# Side-chain requirements for a minibinder against endoribonuclease YbeY

The target is endoribonuclease YbeY from the Parcubacteria group: MPPFTLSTTIKNYPKQIPYETIKNDILGKRYSLSFTLVGKNRAQKINQTTRKKDYAPNVLSFPLDINCGEIVLCPEVARPEAKDFSLTKDGYIAFLFIHGLLHLKGYDHGDTMEKLERRYVSKYSLV

The starting design is a minibinder of 68 residues: SAYEELLRAAIDFGSAALILAWLEAEAGDYDDEVLLSFAEQIREAKRRGEYRKGREILRAMREYFRNN

Predicted structure:
Amino acid sequence: MPPFTLSTTIKNYPKQIPYETIKNDILGKRYSLSFTLVGKNRAQKINQTTRKKDYAPNVLSFPLDINCGEIVLCPEVARPEAKDFSLTKDGYIAFLFIHGLLHLKGYDHGDTMEKLERRYVSKYSLV
Amino acid sequence: SAYEELLRAAIDFGSAALILAWLEAEAGDYDDEVLLSFAEQIREAKRRGEYRKGREILRAMREYFRNN
């Protein structure tokens, strides 16, 4: 089982973000992550089938087991939102990836998660 | 249909990767017996709590769809 798999149905995503390094830093090398980048239609279909919601999300996390999970991220949804967070488009995509990893680690929205998000964004110069 | 059974098995397993693999193969003309076999393998893996088996099934599905 590979500890990190990146799959994509789209061409336009930030290829220079160190996804596996960030995943290892947050979840550890032994955590098996499947990271998938999708377009808007597939993001919406996943949200409909798994959460019964009719919009395309920017990021979803799926914990499968204690050391195994999945992240689905839609750059087409994410990019227009970046300015609302004072981040570049690539920086915001990295922020959402970190957000998904922290959810897989067991964090929920709150001060602790926000501090960790800020720390990892800063550590990897993702602004 | 066999496609519906496979999708339902992927949803019940809770794997976005299995659902996405099915979506990528949509509209194909695949053997119903093969698709139902994947669905049963996914259901058995879920019953046993074997998430690692789910990833093996995913690889087999992708290989089958790629070659047919």

All structures and binding effects described here are computed, and none is measured.

The site spans a target helix, bearing R42, K45, I46 and T49, and neighbouring target strands, bearing S32, T36, V38, F62 and E70. Helix 2 of the binder lies across both, while helix 4 reaches the strands and the target's N-terminus. Residues below belong to the binder unless identified as the target's.

## Helix 2 and the loop before it

With G14Y, the predicted association of binder and target deteriorates sharply. G14 sits in the loop before helix 2, just grazing target F62, L64 and E70, and the tyrosine candidate cannot be placed reliably. The loop may lack room for a ring, or need a backbone shape that glycine adopts easily.

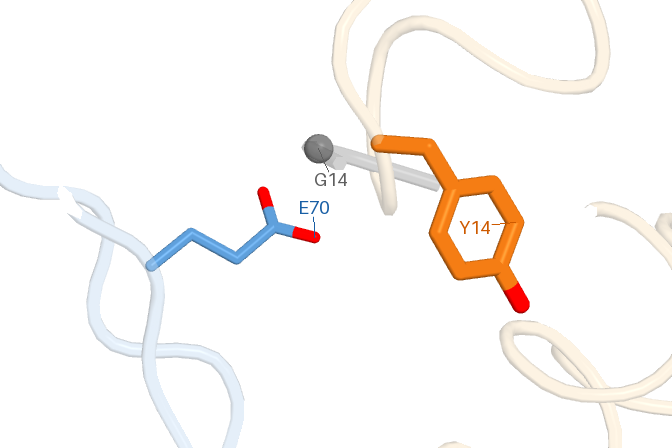
G14Y overlaid on the earlier pose near target E70, with the old side chain gray, the new one orange and the target's residues blue. These views use one predicted model apiece and draw its polar contacts as dashes; the description keeps to bonds found in a majority of the models.

The L20V candidate is predicted to perform far worse than the starting design. L20, in helix 2, nestles among target T36, V38, R42 and I46, whereas valine yields no dependable binding mode. Shorter and less suited to a helix, valine probably underfills this patch.

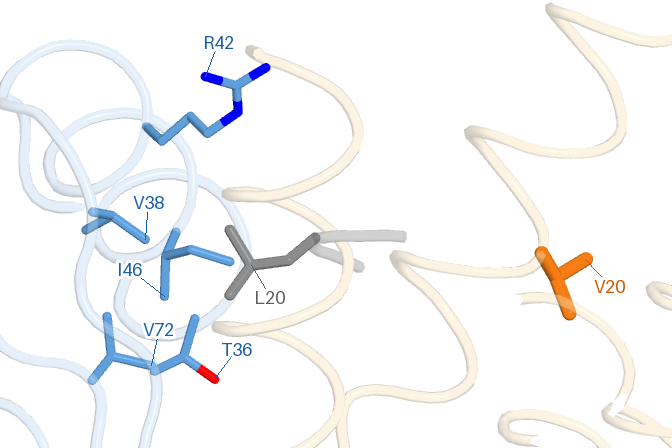
L20V overlaid on the earlier pose, with target T36, V38, R42, I46 and V72.

A17R+E26L+R55Q is expected to bind much more loosely. Beforehand, the A17 backbone hydrogen-bonds to target E70, E26 pairs with target K45, and R55 engages target M1, S32 and G69. No convincing complex remains, and the loss cannot be assigned to any single mutation.

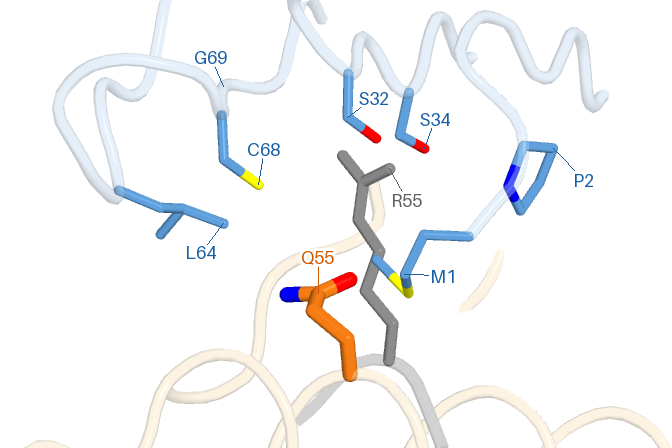
R55Q overlaid on the earlier pose, with target M1, S32, S34 and G69.

With S15R+A16K+R52I, modelled association falls steeply. S15 and the A16 backbone originally hydrogen-bond to target E70, while A16 rests on target F62 and R52 on target M1. The candidate has no trustworthy placement, perhaps because long, charged side chains crowd the entrance to helix 2.

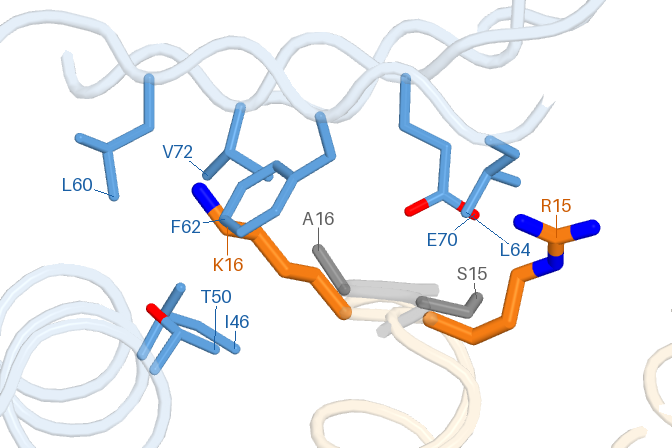
S15R and A16K overlaid on the earlier pose, with target I46, F62, L64 and E70.

The A17Q candidate performs better in the prediction than the starting design. Near the beginning of helix 2, alanine offers only a backbone hydrogen bond to target E70. Glutamine lies against that residue and hydrogen-bonds to target S34 and T36. An amide suits these hydroxyl groups, which plausibly outweighs the loss of R55's contacts with target S32. A17Q is carried forward in the best design so far.

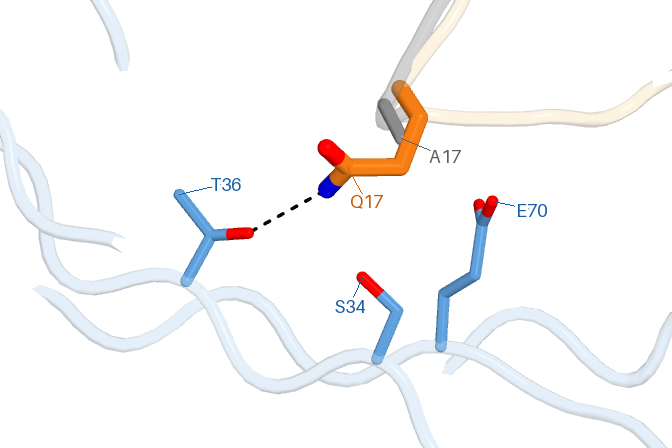
A17Q with target S34, T36 and E70.

## Helix 2 between the target's helix and strands

L23E probably binds more loosely than the best design so far, according to the model. Leucine leans on target K45, while glutamate instead forms a salt bridge with target R42, and L20 loses contact with target V38 and R42. The new ion pair apparently does not repay the lost packing.

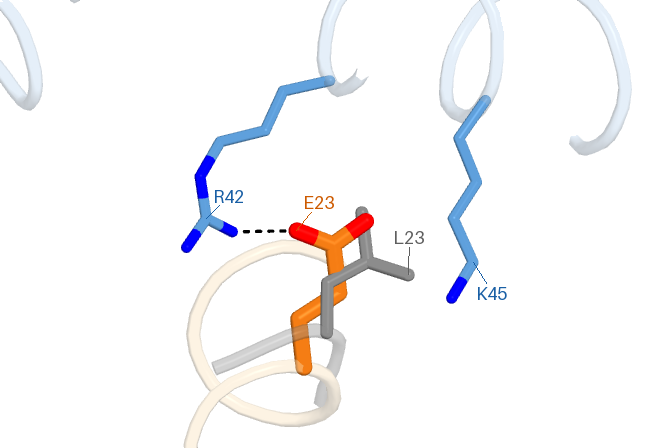
L23E with target R42 and K45.

With Q17A+I19V+Y64F, computed association weakens greatly. Q17A removes the hydrogen bonds to target S34 and T36, I19V shortens a side chain that skims target I46, T49 and T50, and Y64 has no lasting target contact to lose. The candidate finds no reliable pose. Since the starting design docks with A17, the other mutations probably contribute.

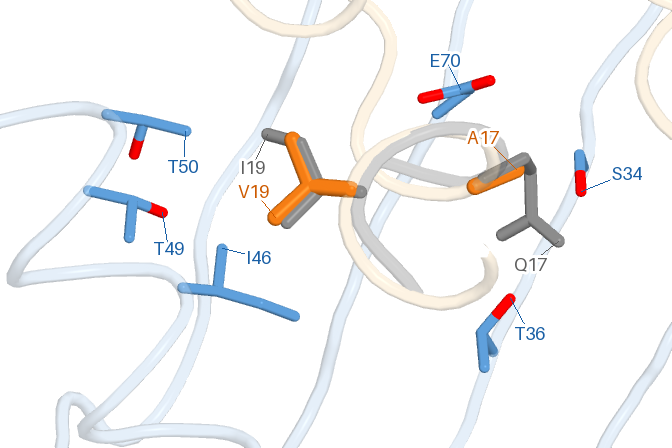
Q17A and I19V with target S34, T36, I46, T49, T50 and E70.

The Q17K candidate is predicted to fare worse than the best design so far. Lysine lies against target S34 and E70, bonds to the latter through its backbone, and reaches a hydrogen bond with target S7. Glutamine's bonds to target S34 and T36 disappear, as does the bridge from E26 to target K45. The neutral amide seems the better match for these strands.

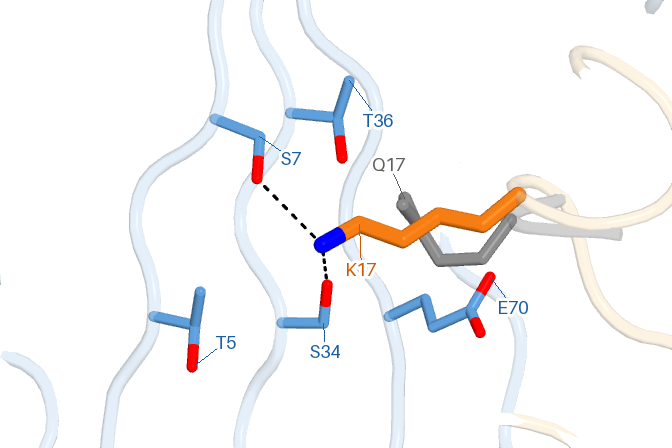
Q17K with target T5, S7, S34, T36 and E70.

## Helix 4 together with helix 2

G54R is expected to bind far more loosely than the best design so far. G54, in helix 4, makes no persistent contact with the target, and arginine leaves the complex without a well-defined arrangement. The contacts do not explain this, although the new positive charge falls close to R52 and R55.

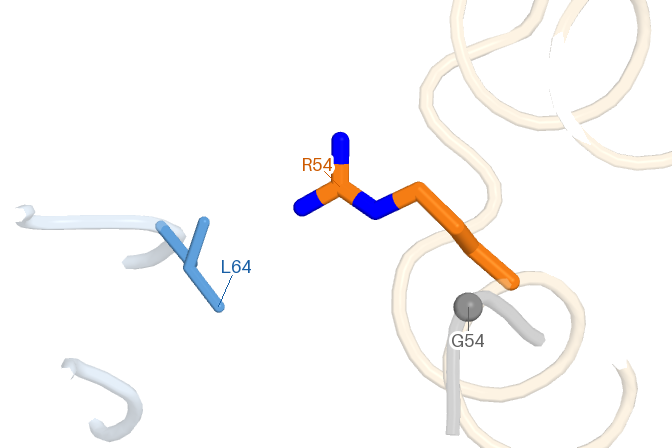
G54R overlaid on the earlier pose, with target L64.

With L7V+Q17M+R55Y, predicted association deteriorates severely. Before mutation, L7 in helix 1 brushes target T49, Q17 bonds to target S34 and T36, and R55 rests on target M1. Afterwards there is no credible docking. Methionine cannot reproduce the amide's hydrogen bonds, but its share of the loss is unknown.

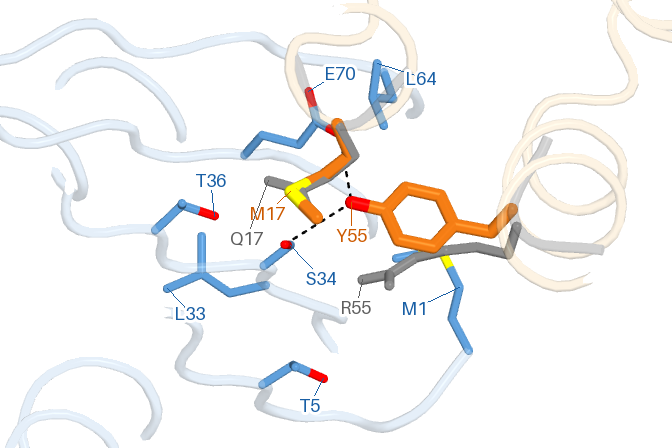
Q17M and R55Y with target M1, S34, T36, L64 and E70.

The A16M+L23W+Y51I candidate performs much worse in the model. A16 ordinarily sits against target F62, L23 against target K45, and Y51 against target L64 and D65. The variant's position is uncertain, and either added bulk on helix 2 or the missing ring on helix 4 could be responsible.

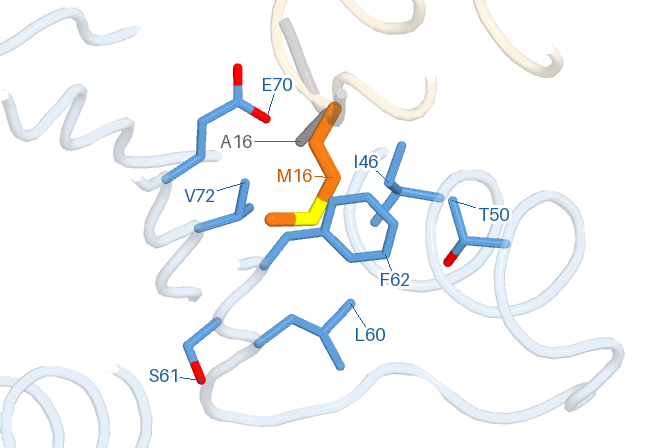
A16M with target I46, T50, F62, E70 and V72.

Q17E+L20V+R52V is predicted to be a far weaker binder. It puts a negative charge where Q17 touches target E70 and shortens the side chain that meets target M1, leaving no dependable pose. Charge repulsion is plausible, but L20V, already damaging alone, might be sufficient.

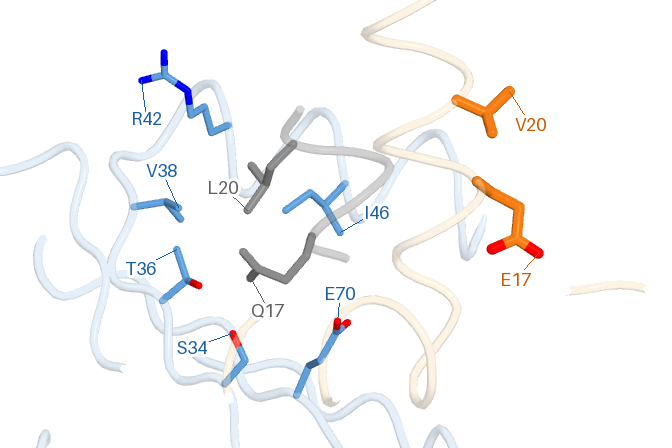
Q17E and L20V overlaid on the earlier pose, with target S34, T36, V38, I46 and E70.

With Q17G+A21V+R52A, modelled association drops markedly. The side chains that meet target S34, T36 and M1 are cut away, while A21, which has no regular target partner, gains bulk. The complex cannot be modelled with confidence. Glycine and valine may also destabilize helix 2, though these effects are not separated.

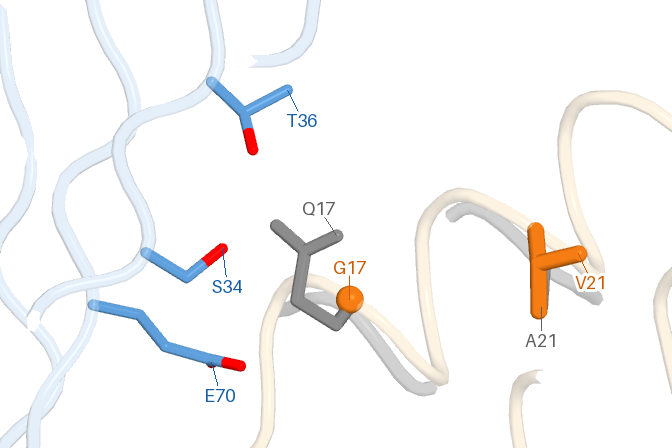
Q17G and A21V with target S34, T36 and E70.

## The charged and peripheral positions

The E24D candidate is predicted to perform on par with the best design so far, and is not retained. E24, in helix 2, only skirts target T9 and R42, whereas aspartate forms a salt bridge with the latter. Meanwhile L20 loses target V38 and E26 loses its bridge to target K45, so gain and losses may cancel.

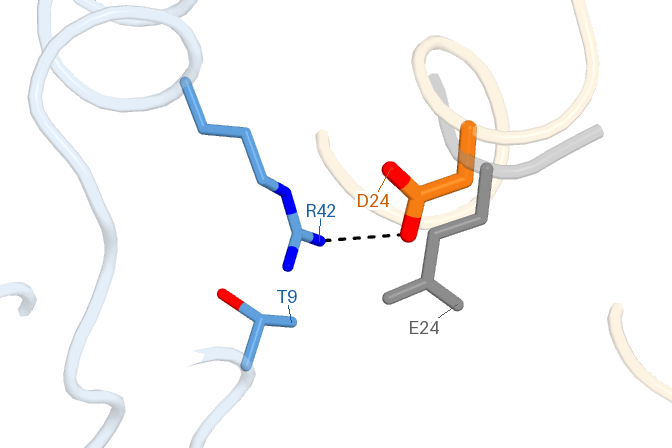
E24D with target T9 and R42.

L23E+R52E+G54R is expected to bind far more tightly, and all three mutations are carried forward. E23 keeps leucine's packing against target K45 and adds a hydrogen bond to target T49. E52 exchanges arginine's contact with target M1 for a hydrogen bond to target S32. Where glycine had no partner, R54 lies against target L64 and E70, forms a salt bridge with the latter and hydrogen-bonds to target S34. Elsewhere, F13 settles onto target L64 and I19 onto target I46 and T49, although Q17 loses its bond to target T36 and L20 its contact with target R42.

L23E and G54R are each unfavorable alone, so their effects depend on context. One interpretation is that R52E relieves the crowding of positive charge on helix 4, letting R54 engage the target. R52E is never examined alone, however, and the credit belongs to the combination.

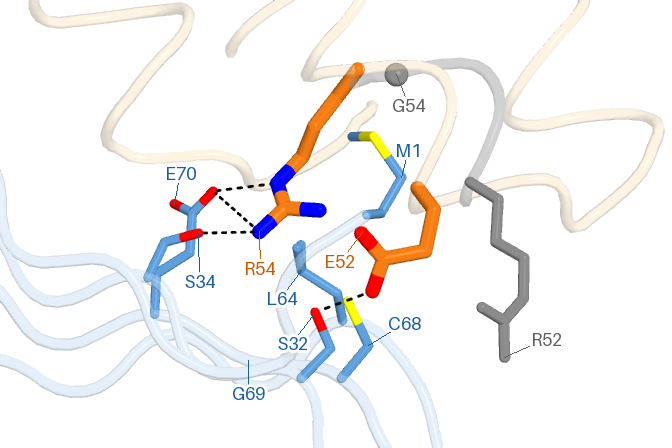
R52E and G54R with target M1, S32, S34, L64 and E70.

With E23D, predicted association declines relative to the new best design so far. Aspartate still touches target K45 and forms salt bridges with target R42 and K45, and L20 regains target R42, but the hydrogen bond to target T49 is gone. As with L23E alone, an acid at this position pairing with target R42 accompanies a poorer result. Reaching the threonine may matter more than adding ion pairs.

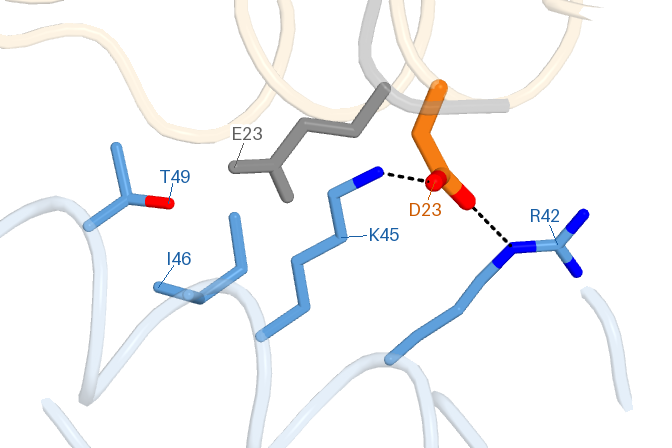
E23D with target R42, K45, I46 and T49.

The I11T+F13Y+G49H candidate is computed to perform far worse than the best design so far. In helix 1, T11 and Y13 preserve the contacts with target T49 and L64, respectively, while loop residue 49 loses its faint contact with target D65. L20 regains target R42, but E23, E24 and E26 lose their polar links to target T49, R42 and K45, respectively. This suggests an indirect disturbance of helix 2, with no single mutation identifiable as the cause.

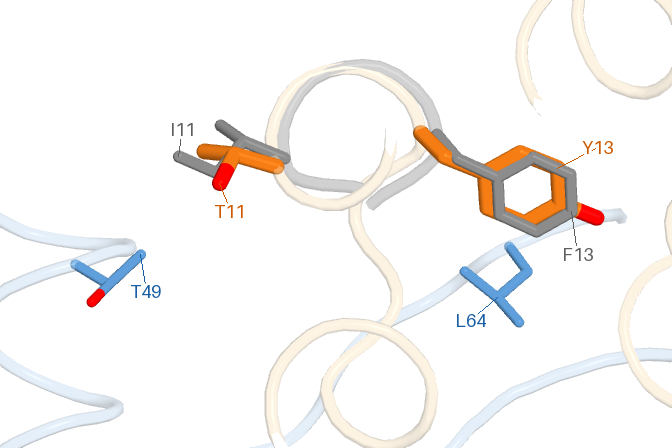
I11T and F13Y with target T49 and L64.

E23R is predicted to bind much more loosely. Like glutamate, arginine lies against target K45 and hydrogen-bonds to target T49. A16 and L20 gain packing on target I46 and R42, respectively, while Q17 loses packing on target S34. These shifts hardly explain so large a drop, which may instead reflect repulsion from target R42 and K45.

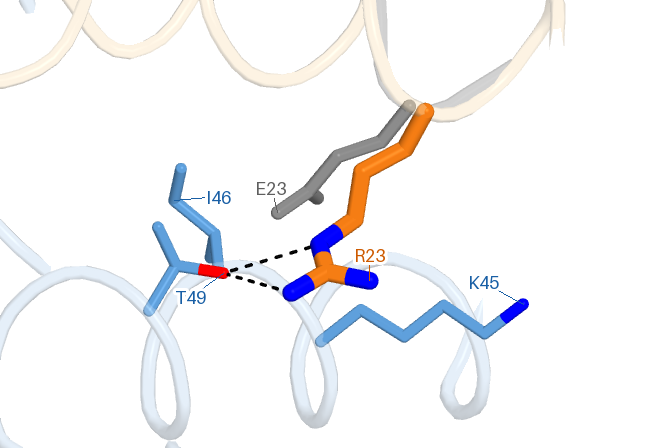
E23R with target K45, I46 and T49.

With S15V+E26V+R55E, modelled association deteriorates greatly. The valines can maintain neither the hydrogen bond from S15 to target E70 nor the salt bridge from E26 to target K45. R55E reverses the charge of a residue that now touches target M1 and bonds to target S32, S34 and the backbone of target P2. No reliable pose survives, and any of these changes could contribute.

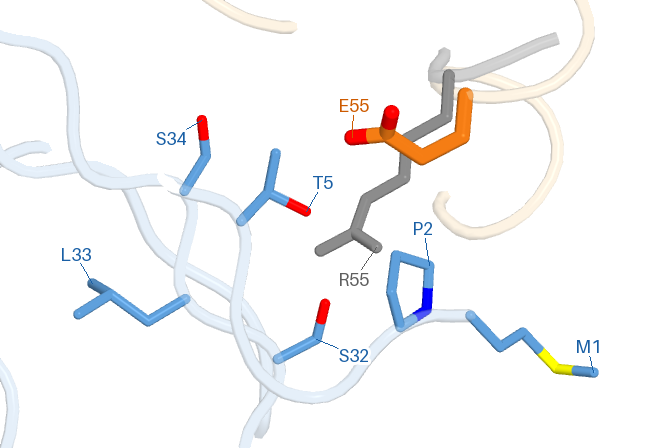
R55E with target M1, P2, S32 and S34.

## The interface as a whole

The best design overall carries A17Q+L23E+R52E+G54R and is predicted, with a confidently modelled interface, to bind far better than the starting design: SAYEELLRAAIDFGSAQLILAWEEAEAGDYDDEVLLSFAEQIREAKRRGEYEKRREILRAMREYFRNN

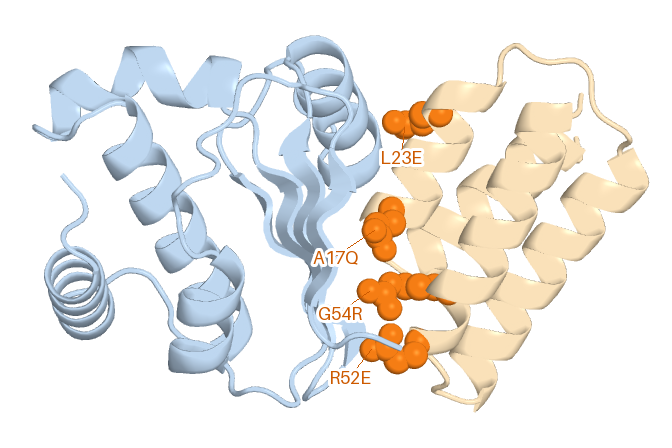
The final complex, with the target pale blue, the binder pale orange and side chains that differ from the start as orange spheres.

The predictions favor a binder that surrounds target E70 with compatible groups. Small residues at positions 14 to 16 appear to let S15 and the backbone of helix 2 approach it, with A16 against target F62. Glutamine at 17, bonding to target S34, is preferred to alanine or lysine. Nearby, the favored packing comes from leucine at 20 on target V38 and I46, supported by I11 and I19 on the target helix and by F13 and Y51 on target L64.

Facing the basic target helix, the predictions favor acidic residues: glutamate at 23 reaching target T49, either acid at 24 near target R42, and E26 opposite target K45. On helix 4, they favor E52 bonding to target S32, R54 pairing with target E70, and R55 against the target's N-terminus. The benefit of E23 and R54 appears only when they arrive together with E52.

The same predictions argue against bulk at position 14, a shorter side chain at 20, aspartate or arginine at 23, and arginine at 54 without its accompanying mutations. They also caution against judging a mutation by a new salt bridge alone, since on this surface it can come at the expense of packing or hydrogen bonds.